Target, serine/threonine protein phosphatase 1 (Bacteroidota/Chlorobiota group): MGLIAVGDIHGCLESLNALLDRLNPSSDDHLLFVGDYIDRGPDSRGVIDRLLDLRGSISCTFLRGNHEAMMIDYLDSGAFSLWRMNGGVSTLQSYLKGEGSEVHIPAAHAEFVRDTKLYHETDDFLFVHAGLRPDLTVEENLDQPDEEVLLWERGHLEASGLAWEKTVVCGHTPQPDPISHEKLILIDTGCVYHMKPGMGRLTAVHLPQREFIDVPYADG

Starting nanobody (VHH): QVQLVESGGGMVQPGGSLRLSCAASGFTFKYYYMSWVRRAPGKGPEWVSVILPDGGGSSYADSVEGRFTISRDNAKNTLYLQMNSLKPEDTALYYCARNASYKDLLSYDYWGQGTQVTVSS

A model of the two together, with the target as the first chain:
Amino acid sequence: MGLIAVGDIHGCLESLNALLDRLNPSSDDHLLFVGDYIDRGPDSRGVIDRLLDLRGSISCTFLRGNHEAMMIDYLDSGAFSLWRMNGGVSTLQSYLKGEGSEVHIPAAHAEFVRDTKLYHETDDFLFVHAGLRPDLTVEENLDQPDEEVLLWERGHLEASGLAWEKTVVCGHTPQPDPISHEKLILIDTGCVYHMKPGMGRLTAVHLPQREFIDVPYADG
Amino acid sequence: QVQLVESGGGMVQPGGSLRLSCAASGFTFKYYYMSWVRRAPGKGPEWVSVILPDGGGSSYADSVEGRFTISRDNAKNTLYLQMNSLKPEDTALYYCARNASYKDLLSYDYWGQGTQVTVSS
């Protein structure tokens, strides 16, 4: 059984398809997605459709990114200001019906987003979208988890040391190359940011081997 | 030490333009939301605009939307505010501010000393 973690997709359906083709996962593998499936890219709806299909054939864990949290806030209360600034219009546009201006989000897609997990823990790894407080152990971080930290934190990238007793695997903060350190693996290589120098790759990692596989942005 | 230093203020006639700059140092600039806040004579602070860490999105107060443009250059650690079609009511001390929270974008932890903008009638 192999464990494969996949970085931030941001609506890049054809990039996701290209990566899955290169990975060629078997029914014995487990796929873990770090969040940020939606926003900015051309086909957020298509990405969620693909992930729902994949879940039916391969064991999957879907983490919640900050972009999914903003979508949940929209679905629950109509709050849109923060999400709009972070690219929510592109997701709503992917759900437009016909030539009309009405957004239709299928119940299965709303359920998928609401059912995402804030973190996933194994013996050797802690998977989270953004990060943990660098000055607390993993156990301390998870004792009273702070959603803003789990989904938005970047402080661990500035810290001089990490108090973590496990390797944390995350995305959220785009890097030109993945990070692979004793305590931190970061696999967001900025797929949707293909126009920025050094960005524009979708990255996965096989664990515990730390074998990285990527594809260039493929969405047009 | 975190430092934010504003410049580019001055006196301008109504309908004129100014470009404000804010030089940032002492932190990883590209990781933070950044805002412009202004204080008119005899009034409290008023939020003007905020921009995402990567510069990919922004928001504006109703009173300035369509006239002001916030931007950032992460390679130069610099925040900008292009102010067009200036009005006498835009007269204020303009502050560069670092946002303290990812969810509450009216929460700031560091401020500059401000740069004065005066729109003479």

The site was largely helical. With each chain numbered sequentially rather than by an antibody scheme, the binder's CDR1 lay against target Arg154, Leu157 and Glu158, CDR2 met target Met85, Asn86 and the loop residue Tyr193, and CDR3 faced target Glu148 and Trp152. All structures and effects described here came from computation, with no experimental measurement. Each design was built on and compared with the baseline, the best sequence up to that point.

The first design, p.Tyr33Lys + p.Ser101Lys + p.Tyr102Met, altered CDR1 and CDR3. Binder Tyr33 had rested on target Met85 and Trp152 and hydrogen-bonded to Asn86. Binder Ser101 and Tyr102 had both bonded to target Glu148, with the tyrosine also covering Glu148 and Trp152. The design ranked lower. Lys33 only grazed target Leu82, Lys101 touched Glu148 without a hydrogen bond, and Met102 kept the backbone bond and the Trp152 contact. Binder Tyr32 also lost its bond to target Glu158. The cost could not be assigned to any one substitution.

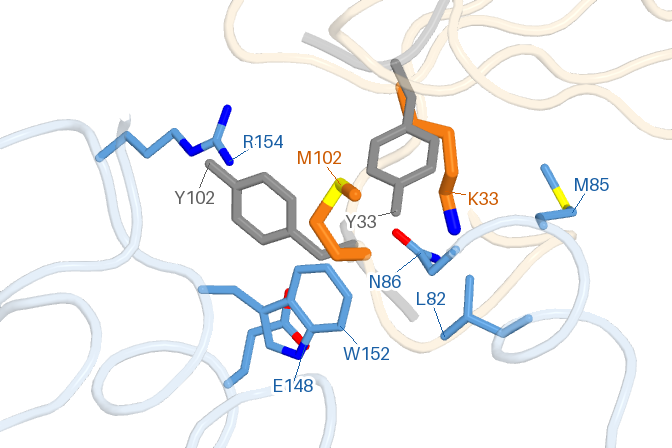
The p.Tyr33Lys and p.Tyr102Met substitutions (old side chains gray, new ones orange) near target Met85, Asn86, Glu148 and Trp152 (blue). The close-ups each come from a single predicted structure, whose polar contacts are dashed; the text goes by what most predictions agree on, which may be fewer bonds.

In CDR1, p.Tyr32Ala replaced a tyrosine that hydrogen-bonded to target Glu158. This design was expected to be a weaker binder. Alanine made no consistent contact, and binder Tyr33 lost its bond to target Asn86, although binder Leu105 gained contact with target Leu82. A methyl group was probably too short to engage the glutamate and offered it no donor.

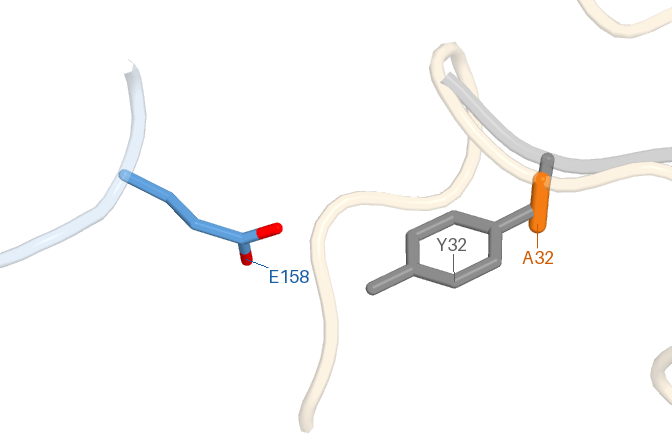
The p.Tyr32Ala substitution beside target Glu158.

In CDR3, p.Lys103Ile changed a lysine that only brushed target Leu82, Glu147, Glu148 and Trp152. It was predicted to boost binding and entered the baseline. Ile103 settled against Glu148 and Trp152, and binder Leu105 reached target Leu82. Despite the nearby acids, a branched hydrocarbon apparently suited the indole ring and the glutamate's methylenes better than a flexible cation did.

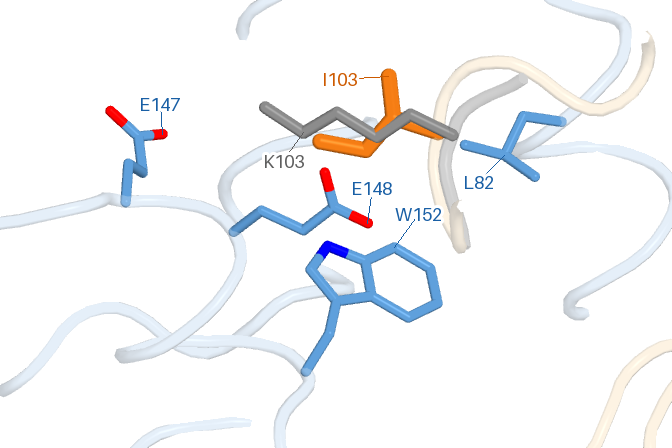
The p.Lys103Ile substitution among target Leu82, Glu147, Glu148 and Trp152.

The CDR2 substitution p.Asp54Thr replaced an aspartate that formed a hydrogen bond with target Tyr193 and a salt bridge with target Lys196. It was expected to reduce affinity sharply. No reliable binding arrangement emerged, so new contacts could not be read. Neutral threonine presumably could not stand in for a carboxylate serving both partners.

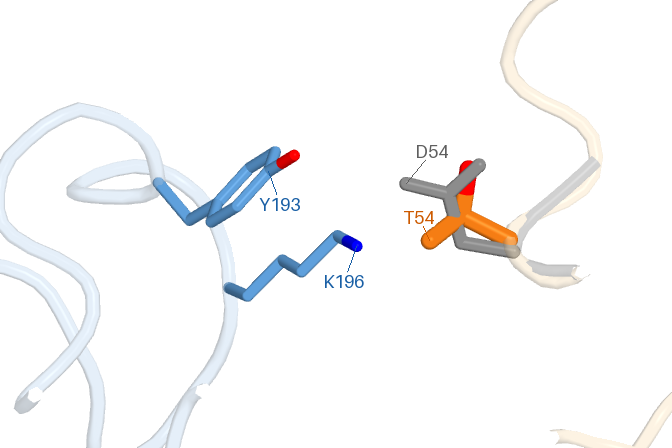
The p.Asp54Thr substitution, overlaid on the baseline pose, with target Tyr193 and Lys196.

With p.Tyr33Trp, a larger ring replaced the CDR1 tyrosine that contacted target Met85, Asn86 and Trp152. The design ranked far lower, and its placement on the target was uncertain. The indole may have been too bulky for this position.

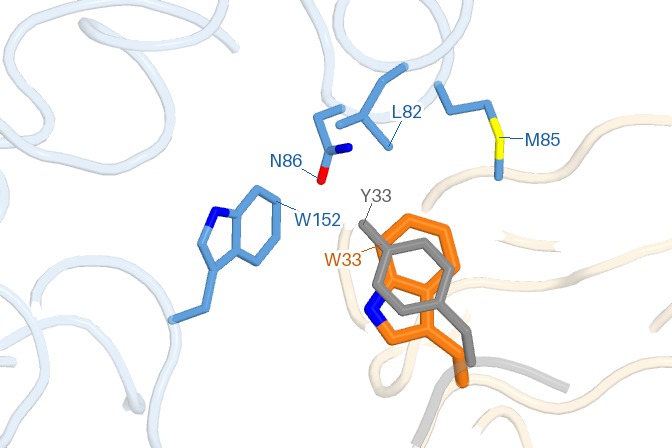
The p.Tyr33Trp substitution with target Leu82, Met85, Asn86 and Trp152.

The p.Tyr31Met design exchanged the CDR1 ring that lay across target Arg154, Leu157 and Glu158. It was predicted to diminish binding greatly, and the complex could not be modelled with confidence. Hydrophobicity alone seemed insufficient, perhaps because a flexible chain lacks the ring's broad, flat face.

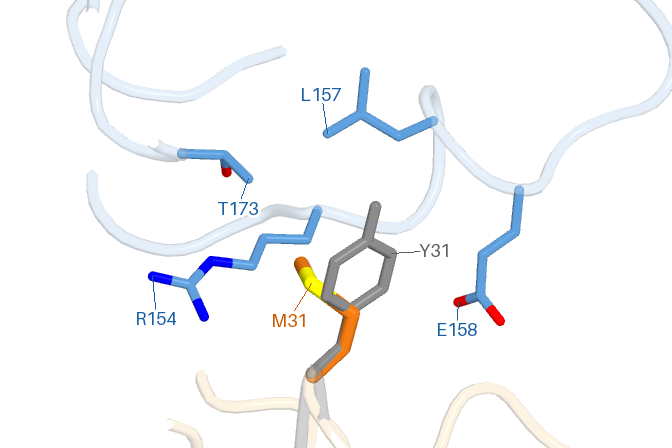
The p.Tyr31Met substitution, overlaid on the baseline pose, with target Arg154, Leu157, Glu158 and Thr173.

In p.Tyr31Arg + p.Tyr33His + p.Tyr102Val, three binder tyrosines changed together. Tyr31 had touched target Arg154, Leu157 and Glu158; Tyr33, target Met85, Asn86 and Trp152; and Tyr102, target Glu148 and Trp152. The result was expected to be a much weaker binder and had no dependable pose. Reduced aromatic packing was a plausible cause, but the individual effects were not separable.

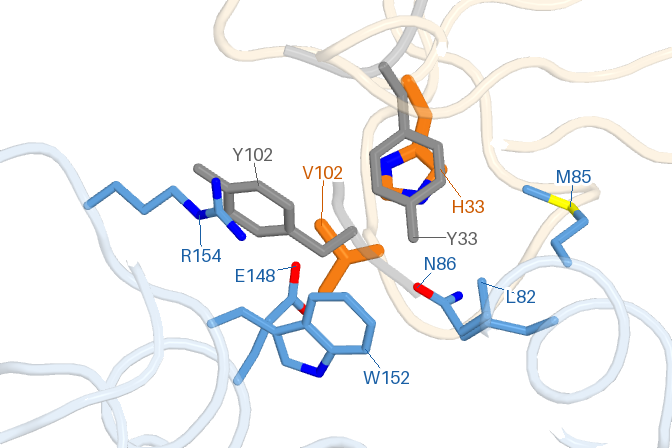
The p.Tyr33His and p.Tyr102Val substitutions near target Met85, Asn86, Glu148 and Trp152.

In CDR2, p.Gly57Pro replaced a glycine in marginal contact with target Met85. It was predicted to be very harmful, leaving the binder's position unresolved. So faint a contact did not explain the loss; proline may have forbidden a loop conformation open to glycine.

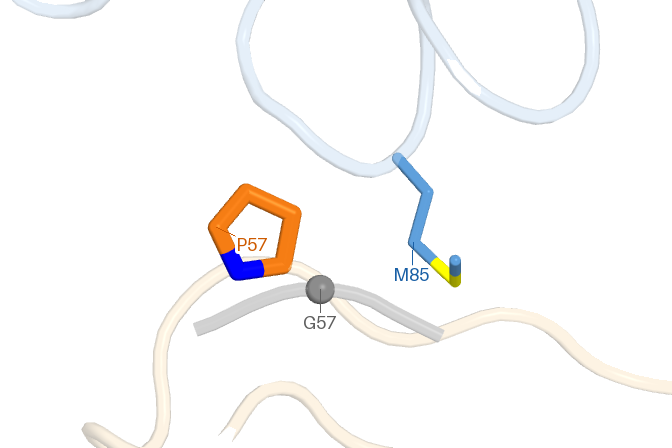
The p.Gly57Pro substitution beside target Met85.

The p.Tyr33Asn design put a small amide in place of the CDR1 tyrosine that leaned on target Met85 and Trp152 and bonded to Asn86. It ranked higher and became the baseline, retaining Ile103. Asn33 had no persistent target contact, while binder Tyr31 regained a contact with target Thr173 seen in the starting design. The contacts did not readily explain the gain. Together with the tryptophan result, it suggested that a small neutral residue here let its neighbours seat better.

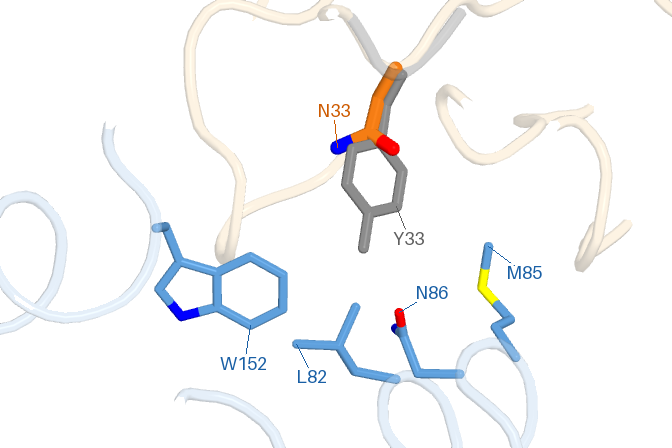
The p.Tyr33Asn substitution with target Leu82, Met85, Asn86 and Trp152.

Next, p.Tyr31Glu introduced an acid where the CDR1 ring met target Arg154, Leu157, Glu158 and Thr173. It was expected to reduce affinity greatly, and no trustworthy complex was obtained. As with methionine, loss of the ring was the likely cause, possibly compounded by repulsion from target Glu158.

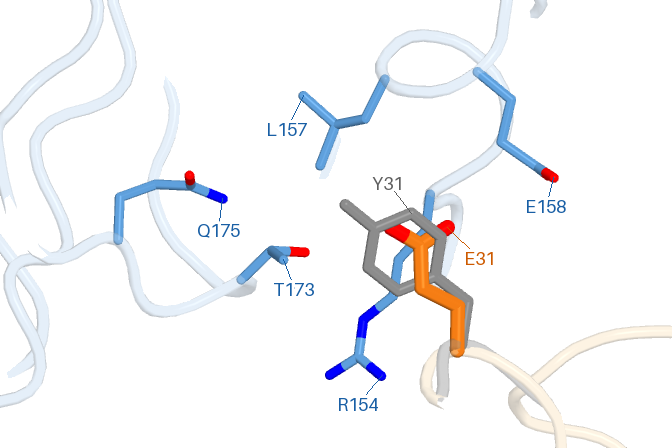
The p.Tyr31Glu substitution, overlaid on the baseline pose, with target Arg154, Leu157, Glu158, Thr173 and Gln175.

The combination p.Tyr32Lys + p.Ser58Ile + p.Ser101Lys spanned all three CDRs. Binder Tyr32 and Ser101 had hydrogen-bonded to target Glu158 and Glu148, respectively, and binder Ser58 had skimmed target Met85. The design ranked much lower. Both bonds disappeared, Ile58 stayed peripheral, and binder Leu52 lost contact with target Asn86. Neither lysine formed a salt bridge, suggesting that opposite charge could not replace a well-placed donor, although no substitution was isolated.

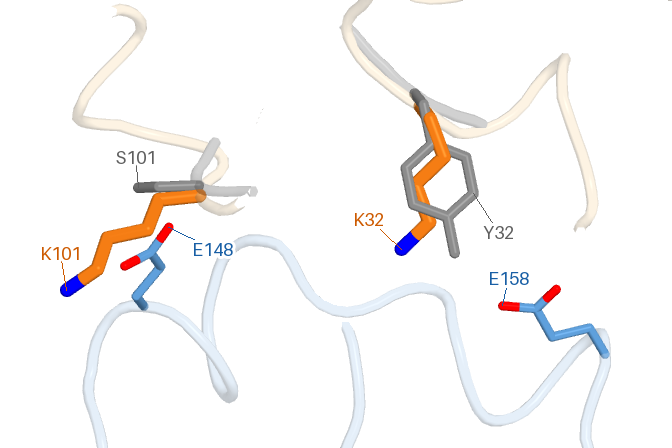
The p.Tyr32Lys and p.Ser101Lys substitutions with target Glu148 and Glu158.

In CDR2, p.Ser59Ile enlarged a serine that sat against target Met85. It was predicted to diminish binding severely. Ile59 still touched Met85, so the contacts left the result unexplained; the branched side chain may have crowded this spot.

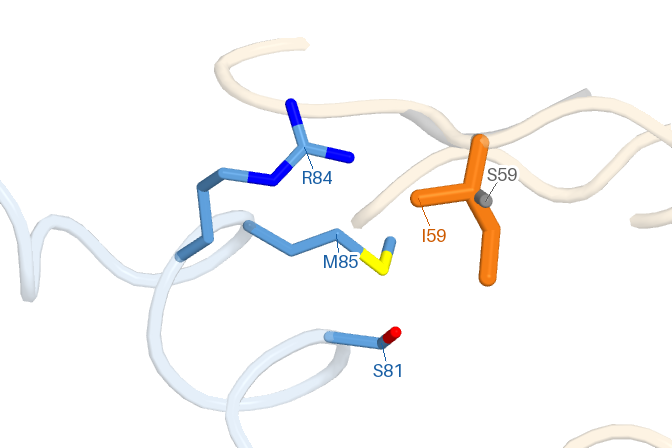
The p.Ser59Ile substitution near target Ser81, Arg84 and Met85.

The p.Phe27Ile + p.Lys30Ser + p.Asp104Asn design altered CDR1 and CDR3. Binder Phe27 and Lys30 had made glancing contact with target Glu158 and Arg154, respectively, and binder Asp104 had no regular partner. The combination was predicted to be helpful and was retained. The new residues remained just as peripheral, and binder Tyr102 lost its packing against target Glu148, so direct contacts did not account for the gain. Removing a positive charge near target Arg154 or adjusting loop shape may have contributed, but no single substitution could be credited.

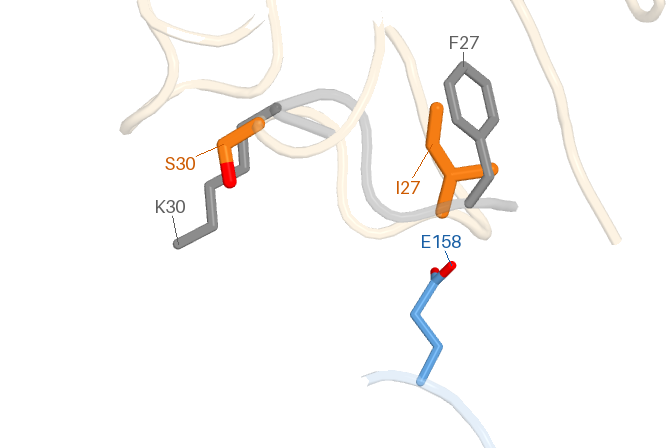
The p.Phe27Ile and p.Lys30Ser substitutions with target Glu158.

In CDR2, p.Leu52His replaced a leucine nestled against target Met85 and Asn86. The design was expected to be a weaker binder. His52 hydrogen-bonded to target Arg40 and Asn86, but neither it nor binder Ser59 packed against Met85. The new polar bonds apparently did not repay the lost nonpolar contact.

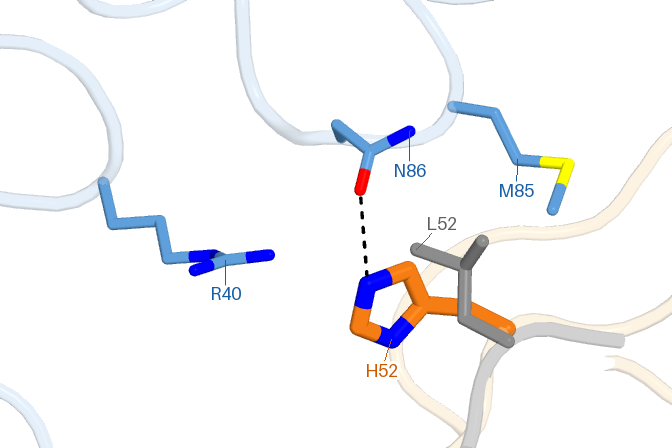
The p.Leu52His substitution with target Arg40, Met85 and Asn86.

The best design overall carried p.Phe27Ile + p.Lys30Ser + p.Tyr33Asn + p.Lys103Ile + p.Asp104Asn. It ranked far higher than the start, and its interface was predicted with confidence.

Its sequence: QVQLVESGGGMVQPGGSLRLSCAASGITFSYYNMSWVRRAPGKGPEWVSVILPDGGGSSYADSVEGRFTISRDNAKNTLYLQMNSLKPEDTALYYCARNASYINLLSYDYWGQGTQVTVSS

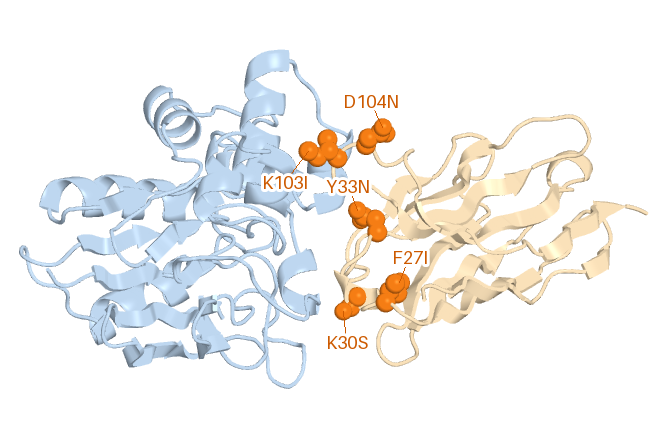
The whole final complex, with the target pale blue, the binder pale orange and side chains that differ from the start as orange spheres.

Overall, the predictions favored a binder that engaged three patches. Around target Arg154, Leu157 and Glu158, they favored an aromatic ring at binder position 31 and hydrogen bonds from Thr28 and Tyr32. At target Glu148 and Trp152, they favored hydrogen bonds from binder Ser101 and the Tyr102 backbone, with packing from Tyr102 and a hydrophobic residue at 103. Target Met85 was best covered by nonpolar binder Val50, Leu52 and Leu105, alongside a small Ser59. An acid at binder position 54 facing target Tyr193, glycine at 57 and a small neutral residue at 33 completed the pattern. The predictions disfavored removing the rings at binder positions 31 or 32, adding bulk at 33 or 59, placing proline at 57 and trading packing for polar bonds at 52. Lysines facing the target's glutamates also appeared in lower-ranked designs, though those at 32 and 101 were tested only in combinations.